The target was an ABC transporter ATPase from Bacteroidota, or possibly one domain of it.

Target sequence: MPSYSSLPDHSRVWVYQSNRLLDSHEIKEIKKAAEVFLEEWAAHGKSLMAAIEIFYNHFIVIMIDEEQASASGCSIDASFKFIQELEKELKITLLDRLMVAFRQDEGISVCRIDEFESKIKSEEIDEDVIVFNNLVDTKKTFDSQWEVLLKDSWHRKLLLPK

Starting minibinder sequence: MSEEEVLEELARLVIRYFEARDEASYRALYRFLKEALEEGRIPSDPEQLAAEVAAVVARLAGSSEPSRSVARLVRGVLRSIMRSR

In silico complex, binder last:
Amino acid sequence: MPSYSSLPDHSRVWVYQSNRLLDSHEIKEIKKAAEVFLEEWAAHGKSLMAAIEIFYNHFIVIMIDEEQASASGCSIDASFKFIQELEKELKITLLDRLMVAFRQDEGISVCRIDEFESKIKSEEIDEDVIVFNNLVDTKKTFDSQWEVLLKDSWHRKLLLPK
Amino acid sequence: MSEEEVLEELARLVIRYFEARDEASYRALYRFLKEALEEGRIPSDPEQLAAEVAAVVARLAGSSEPSRSVARLVRGVLRSIMRSR
């Protein structure tokens, strides 16, 4: 199976953020499940070049190069169901779009978007905080625009008056 | 360490962060930068430091121009440290 780094810049990307840190046992289980899933995905007669990677003990990232074979709606549905199964097995959320991950102290903190907005407005968190823009959808934008300052992300809307 | 040596070590830590993309490399960068700032061995201006480190990273990597990702990382980490003081 190809590594994430070997996929071309146009590869489609989905970033799934866990609501909590994943421990080493959970990461091992996710990697094992991902290997099985990727083998089954390829075995359905498609030459999909895909990778699944875990970053920072928080994010599951799926990438697909569609140059030789495009992902079908059924194939994309299968990857979504794979993520849903991980949620159930590990008792985590990966599909909650109202959670913001950001750099704080020596690590990553996660909180709800309304709480994040309050912390920015109270100056508990700096406006130049590093946030994770999980809406990146190509390898090119993932490599260059995933980890960005708040002001360079869609999160900057939280700085606007209501 | 001299200011030049501090900037080179910061650059190596940044390179390691983007190569490893793990929490250990982030912590190493954070702690080194915090110590360097506390000792007064680097500019405290986030944009100046980010530009200087990005330039050193570009030289070490053989790149013709500084990376915006490097500059953003350095600026964000320094601001996070300054906020925690």

None of these binders was made or assayed; all structures and binding effects were computed.

## Step 1: R21L and R79T

Predicted binding after R21L and R79T was far worse than that of the parent sequence (the best design so far, here the starting one). In the parent, binder loop residue Arg21 lay against target Phe55 and Tyr56 and formed a salt bridge with Glu147, while binder Arg79 in helix 4 paired with target Asp126 and Asp128. The variant could not be placed reliably, possibly because neutral side chains gave up charge pairing at both sites.

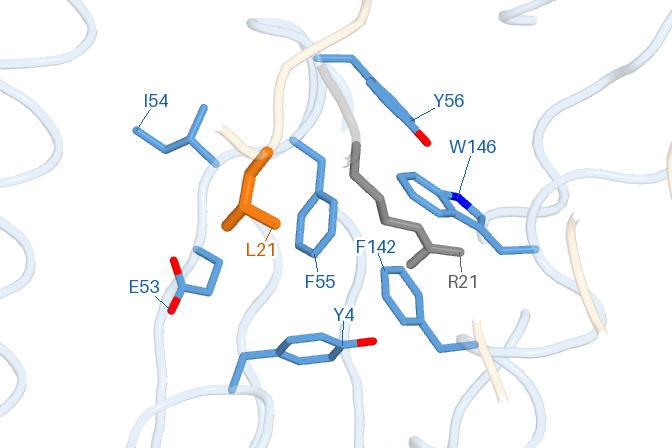
R21L near target Phe55, Tyr56, Phe142 and Trp146, with the old side chain gray, the new one orange and target residues blue. Here and below, any dashes link polar atoms that lie close in one sampled model; a bond that most other predictions lack is treated as absent in the text.

## Step 2: Y30K and R72L

Next to the parent sequence, the Y30K/R72L variant was predicted to bind far worse. Binder Tyr30 in helix 2 had rested on target Asp105 and Glu106. Binder Arg72 in helix 4 had hydrogen-bonded to the backbone of target Ser144 and touched Val148 and Leu149. No dependable binding arrangement emerged, and the loss could not be assigned to either substitution.

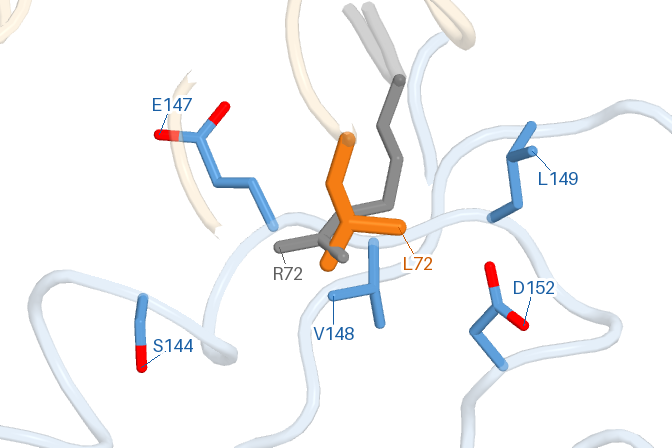
R72L beside target Ser144, Val148 and Leu149.

## Step 3: Y26D and R79H

In mutant Y26D/R79H, computed target binding was greatly diminished. Binder Tyr26 in helix 2 had covered target Arg103 and Glu106, so aspartate would have put a negative charge near that glutamate. Histidine, being mostly neutral, was unlikely to maintain the salt bridges of binder Arg79. Both explanations were inferences, since the variant's position was uncertain.

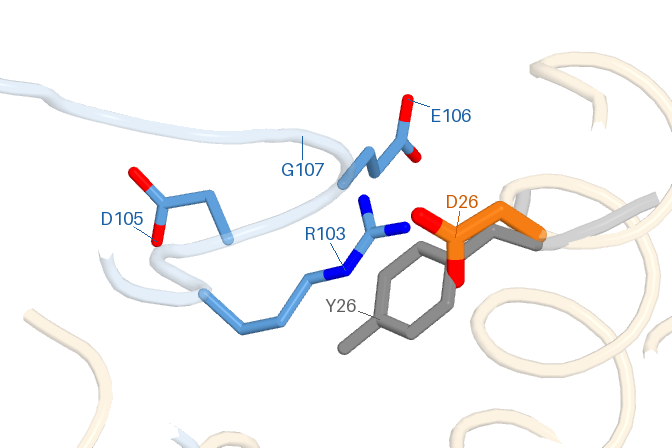
Y26D, with the variant laid onto the parent's pose, near target Arg103 and Glu106.

## Step 4: E23N and Y26R

Following E23N and Y26R, the target was expected to be bound far more weakly than by the parent sequence. Binder Glu23 in helix 2 had contacted target Tyr56 and formed a salt bridge with Arg103. The variant had no well-defined placement. Removing the acid while adding a positive charge at binder position 26 may have turned attraction to target Arg103 into repulsion.

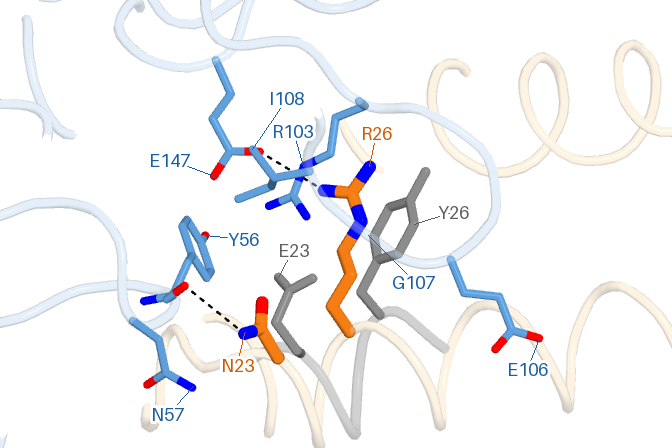
E23N and Y26R near target Tyr56, Arg103 and Glu106.

## Step 5: E23T and R31Y

Modelled binding after E23T and R31Y was much poorer than that of the parent sequence. Binder Glu23 and Arg31, both in helix 2, had paired with the opposite charges of target Arg103 and Glu106, respectively. Neither replacement could form a salt bridge, which may explain why no trustworthy complex was obtained.

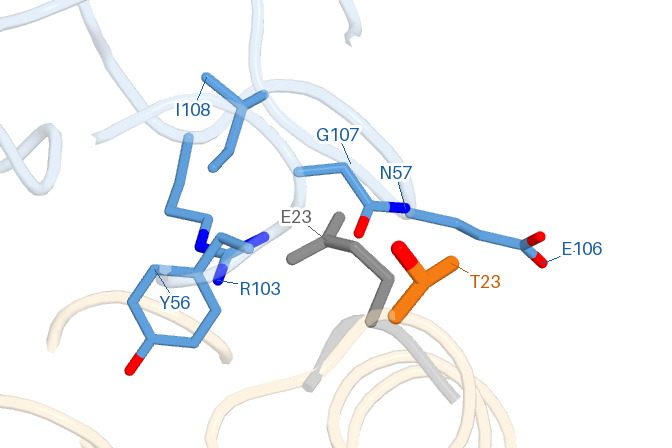
E23T, with the variant superimposed on the parent's pose, near target Tyr56 and Arg103.

## Step 6: D22G, E23Q, R72H and S80A

Compared with the parent sequence, the D22G/E23Q/R72H/S80A variant was predicted to bind far worse. Binder Asp22 in the loop and Ser80 in helix 4 had only grazed target Tyr56 and Asp105, respectively, whereas binder Glu23 and Arg72 had made substantial contacts. Glutamine kept the shape of Glu23 without its charge, a plausible cost, but the new contacts could not be established.

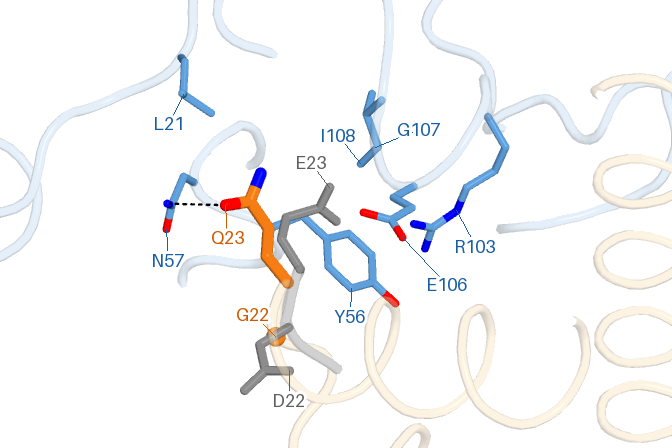
E23Q and D22G near target Tyr56, Asn57 and Arg103.

## Step 7: R21K, S69R, R72E and G76A

Mutant R21K/S69R/R72E/G76A showed enhanced predicted binding. Binder Lys21 stayed against target Phe55 and Tyr56 but lacked the salt bridge to Glu147. In binder helix 4, Ser69 and Gly76 had scarcely reached the target; Arg69 now hydrogen-bonded to the backbone of target Asp143, and Ala76 met target Ile130. Binder Glu72 kept contact with target Leu149, although it lost the bond to Ser144 and sat near the like charge of Asp152.

The added contacts, perhaps helped by alanine's greater helix propensity, may have outweighed these costs. All four substitutions were carried forward.

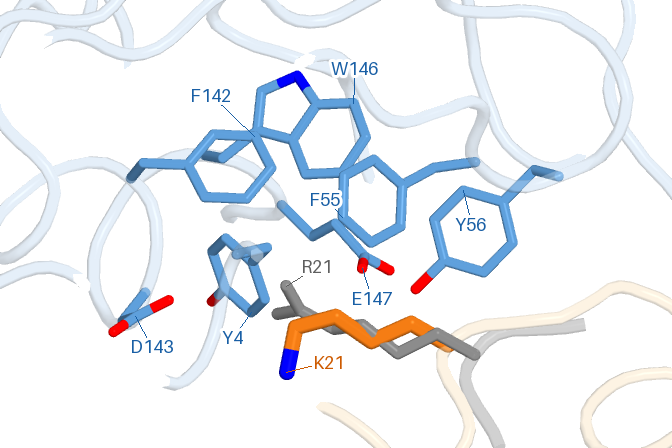
R21K among target Phe55, Tyr56, Trp146 and Glu147.

## Step 8: Y26I, Y30R, R79Y and S84N

Following Y26I, Y30R, R79Y and S84N, the target was predicted to be bound far less well than by the new parent sequence. The binder lost the tyrosines facing target Arg103, Asp105 and Glu106, along with the charge facing Asp126 and Asp128. These losses seemed likelier causes than the change at binder Ser84, which had only brushed target Asp105, but the variant's binding mode remained unresolved.

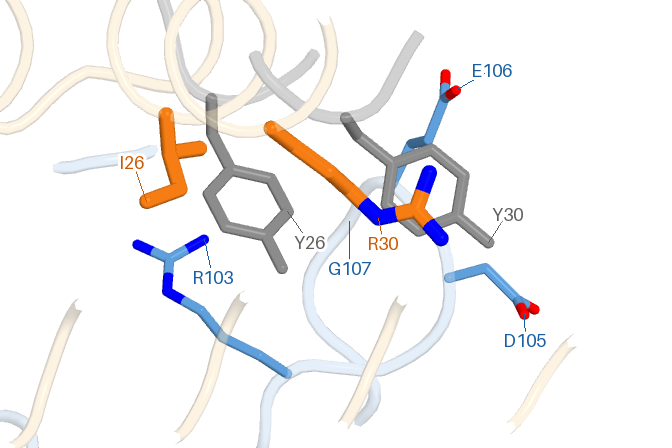
Y26I and Y30R beside target Arg103, Asp105 and Glu106.

## Step 9: E23Y and S80A

Computed binding after E23Y and S80A fell far below that of the parent sequence. Binder Glu23 had lain against target Tyr56 and Ile108 while pairing with Arg103, whereas binder Ser80 was peripheral. The variant found no convincing position on the target. A bulky, uncharged ring was probably a poor replacement for the carboxylate.

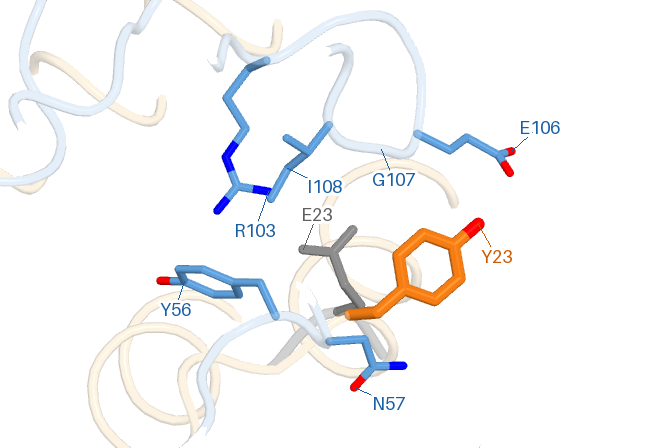
E23Y near target Tyr56, Arg103 and Ile108.

## Step 10: Y17L and R79K

Next to the parent sequence, the Y17L/R79K variant was predicted to bind better. Binder Tyr17 in helix 1 had hydrogen-bonded to target Tyr56, Arg103 and Glu147; leucine gave up these bonds but still leaned on Tyr56. Binder Lys79 retained the salt bridges to target Asp126 and Asp128.

Meanwhile, binder Lys21 gained contact with target Phe142 and Trp146. The smaller residue at position 17 may have let the binder loop settle against these aromatic rings, although neither substitution was tried alone. Both entered the parent sequence.

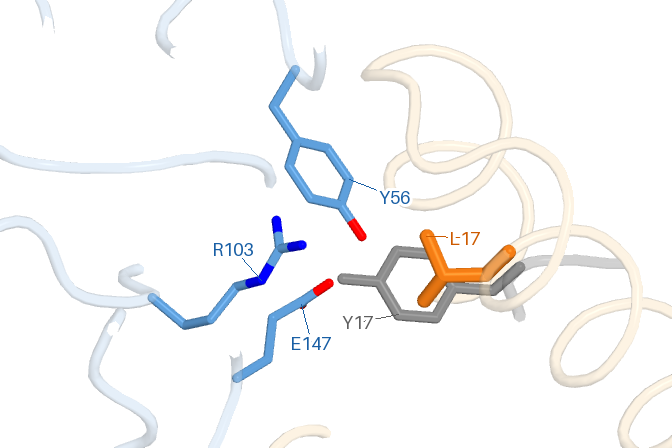
Y17L beside target Tyr56, Arg103 and Glu147.

## Step 11: L17N, R27N, L73F and R83Y

In mutant L17N/R27N/L73F/R83Y, predicted target binding was sharply diminished. Binder Asn17 hardly reached target Tyr56, and binder Asn27 in helix 2 lost the salt bridge to target Glu106. In binder helix 4, Phe73 touched target Ile130 as leucine had, while Tyr83 stayed on target Asp126 but lost the hydrogen bond to the Glu123 backbone. The short, polar asparagines and this lost bond may each have contributed.

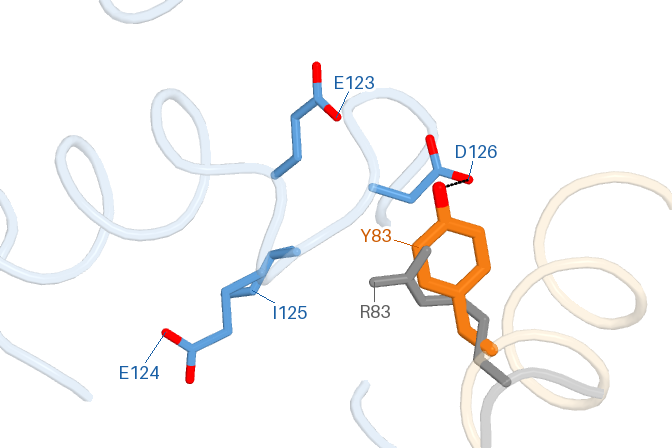
R83Y beside target Glu123 and Asp126.

## Step 12: K21H and R83Y

Following K21H and R83Y, the target was expected to be held far more weakly than by the parent sequence. Binder His21 kept contact with target Phe55 and a backbone-to-backbone hydrogen bond with Tyr56, but lost lysine's bond to Tyr4 and its packing against Tyr56, Phe142 and Trp146. Binder Tyr83 met target Asp128 instead of Glu123 and Asp126.

The whole binder shifted, and its Arg69 lost the hydrogen bond to target Asp143. Histidine may have lacked the reach to span the aromatic patch.

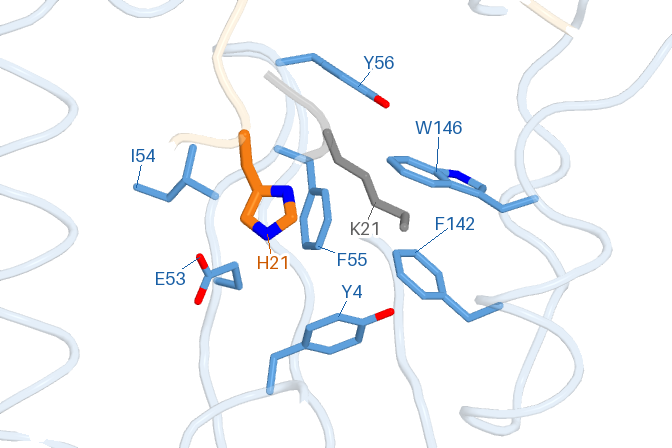
K21H among target Tyr4, Phe55, Tyr56, Phe142 and Trp146.

## Step 13: K21R and R69S

Predicted binding after K21R and R69S, both reversions to starting residues, was worse than that of the parent sequence. Binder Arg21 kept the aromatic packing and exchanged the bond to target Tyr4 for a hydrogen bond to the Asp143 backbone and a salt bridge with Glu147. Binder Ser69 bonded to the backbone of target Ser144 instead of Asp143. These contacts did not readily explain the decline.

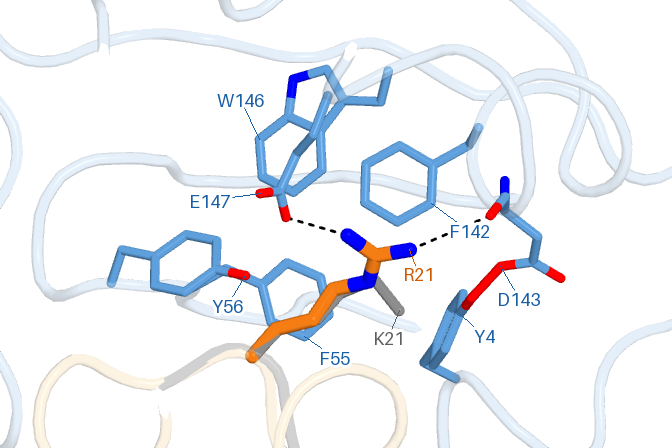
K21R near target Tyr4, Asp143, Trp146 and Glu147.

## Step 14: D22E and K79R

Relative to the parent sequence, the D22E/K79R variant was computed to bind better. Binder Glu22, like aspartate, only skimmed target Tyr56, and binder Arg79 paired with target Asp126 and Asp128 as lysine had. Binder Arg31 packed less closely against target Glu106. The contacts offered no clear reason for the gain, and both substitutions were retained.

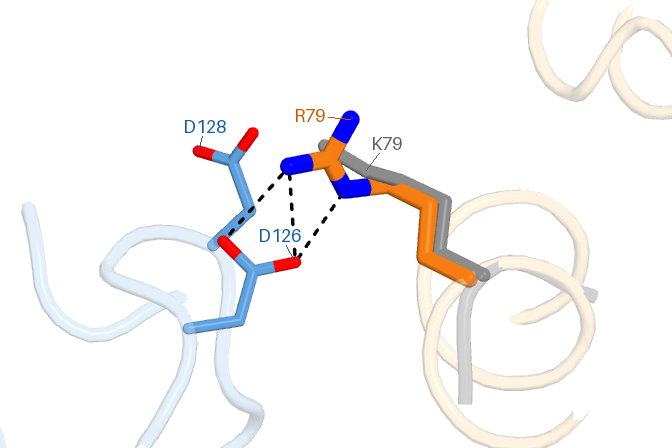
K79R facing target Asp126 and Asp128.

## Step 15: E23R and R68Y

Mutant E23R/R68Y had greatly diminished predicted binding. Binder Glu23 had paired with target Arg103, and binder Arg68 in helix 4 with target Asp152. Reversing the first charge probably introduced repulsion, and tyrosine could not replace the second salt bridge. The modelled complex was too uncertain to confirm either effect.

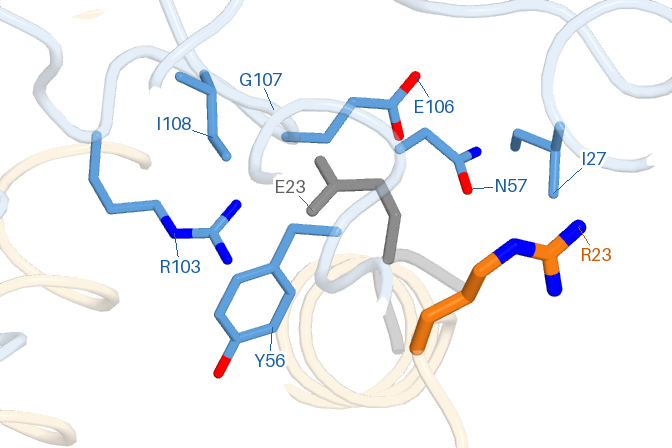
E23R, with the variant overlaid on the parent's pose, near target Tyr56, Arg103 and Ile108.

## Step 16: L17Q, K21R, E47S and P66L

Following L17Q, K21R, E47S and P66L, the target was predicted to be bound far worse than by the parent sequence. Binder Gln17 replaced nonpolar contact with target Tyr56 by a hydrogen bond. Binder Arg21 gained polar contacts with target Tyr4, Phe142 and Asp143 but no longer packed against Phe142 or Trp146, and binder Arg69 lost its bond to target Asp143.

Binder positions 47 (helix 3) and 66 (a loop) made no consistent target contact before or after. The new polar bonds may not have repaid the lost packing, since such groups must shed water to pair.

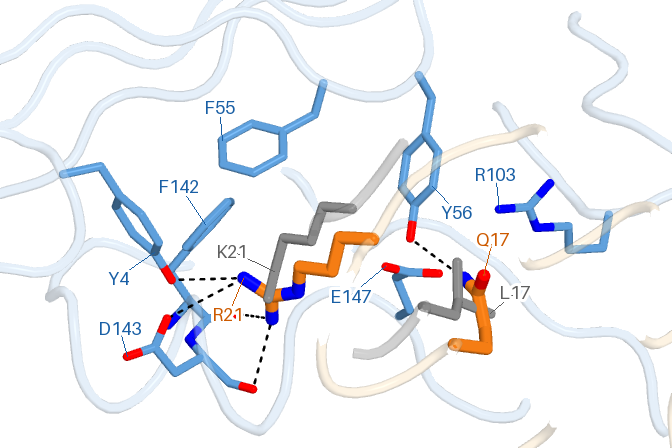
K21R and L17Q near target Tyr4, Tyr56, Phe142 and Asp143.

## Step 17: K21R and R69A

Modelled binding after K21R and R69A was far worse than that of the parent sequence. Binder Arg21 preserved the aromatic contacts and added bonds to target Asp143 and Glu147. Binder Ala69 still touched target Ser144 but had no side-chain donor for the Asp143 backbone. That loss may have mattered, although the contacts did not account for so large a decline.

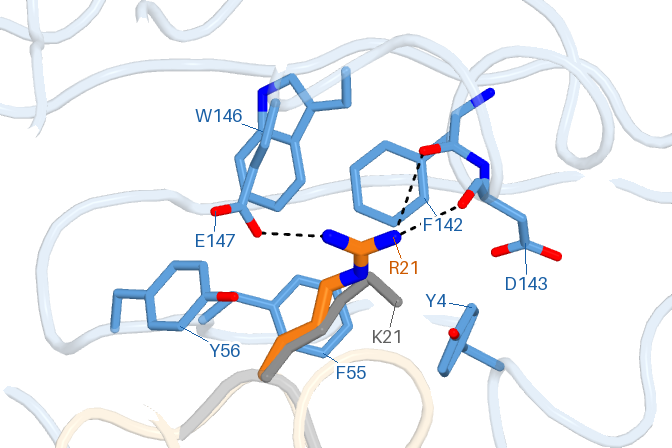
K21R among target Phe55, Tyr56, Asp143 and Glu147.

## Step 18: E72Q and R79K

Next to the parent sequence, the E72Q/R79K variant was predicted to bind about equally well. Binder Gln72 remained on target Leu149 and replaced the like-charge approach to Asp152 with a hydrogen bond. Binder Lys79 paired with target Asp128 but no longer with Asp126. The gain and loss may have cancelled, and the parent sequence was kept.

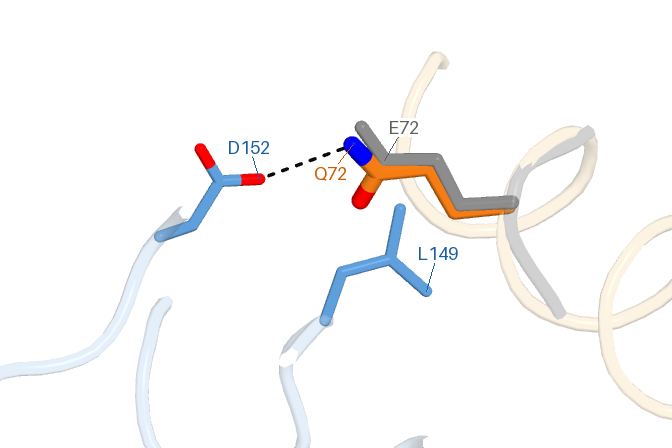
E72Q beside target Leu149 and Asp152.

## Final design and predicted preferences

The best design came from step 14 and differed from the start by Y17L, R21K, D22E, S69R, R72E and G76A. It was predicted to bind far better than the starting binder, with a confidently modelled interface.

Final sequence: MSEEEVLEELARLVIRLFEAKEEASYRALYRFLKEALEEGRIPSDPEQLAAEVAAVVARLAGSSEPSRRVAELVRAVLRSIMRSR

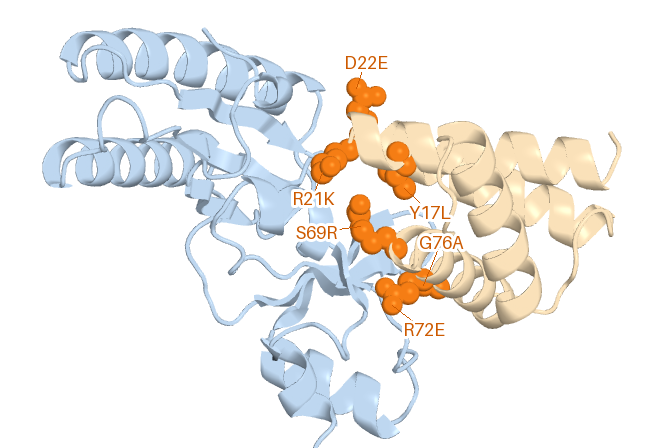
The final complex, with the target pale blue, the binder pale orange and side chains that differ from the start as orange spheres.

Because substitutions were always made in groups, preferences at single positions remained inferences. At the target's aromatic patch (Phe55, Tyr56, Phe142 and Trp146), the predictions favored close packing by a nonpolar leucine at binder position 17 and a long, flexible lysine at 21. In binder helix 2, they favored an acidic Glu23 opposite target Arg103, aromatic Tyr26 and Tyr30 over the target segment from Arg103 to Glu106, and basic Arg27 and Arg31 beside target Glu106.

Along binder helix 4, the predictions favored long, positive side chains: Arg68 for target Asp152, Arg69 for the Asp143 backbone, arginine or lysine at 79 for Asp126 and Asp128, and Arg83 for the Glu123 backbone. Binder Ala76 supplied a small nonpolar contact with target Ile130, and binder position 72 accommodated glutamate or glutamine against target Leu149.

The predictions disfavored binders that lost the acid at 23, the positive charge at 69 or 79, or the tyrosines at 26 and 30. The same held for those carrying an amide side chain at 17, histidine or a restored arginine at 21, or tyrosine at 83. Extra hydrogen bonds alone were a poor guide to predicted binding, which was best when packing at the aromatic patch was combined with complementary charges along helices 2 and 4.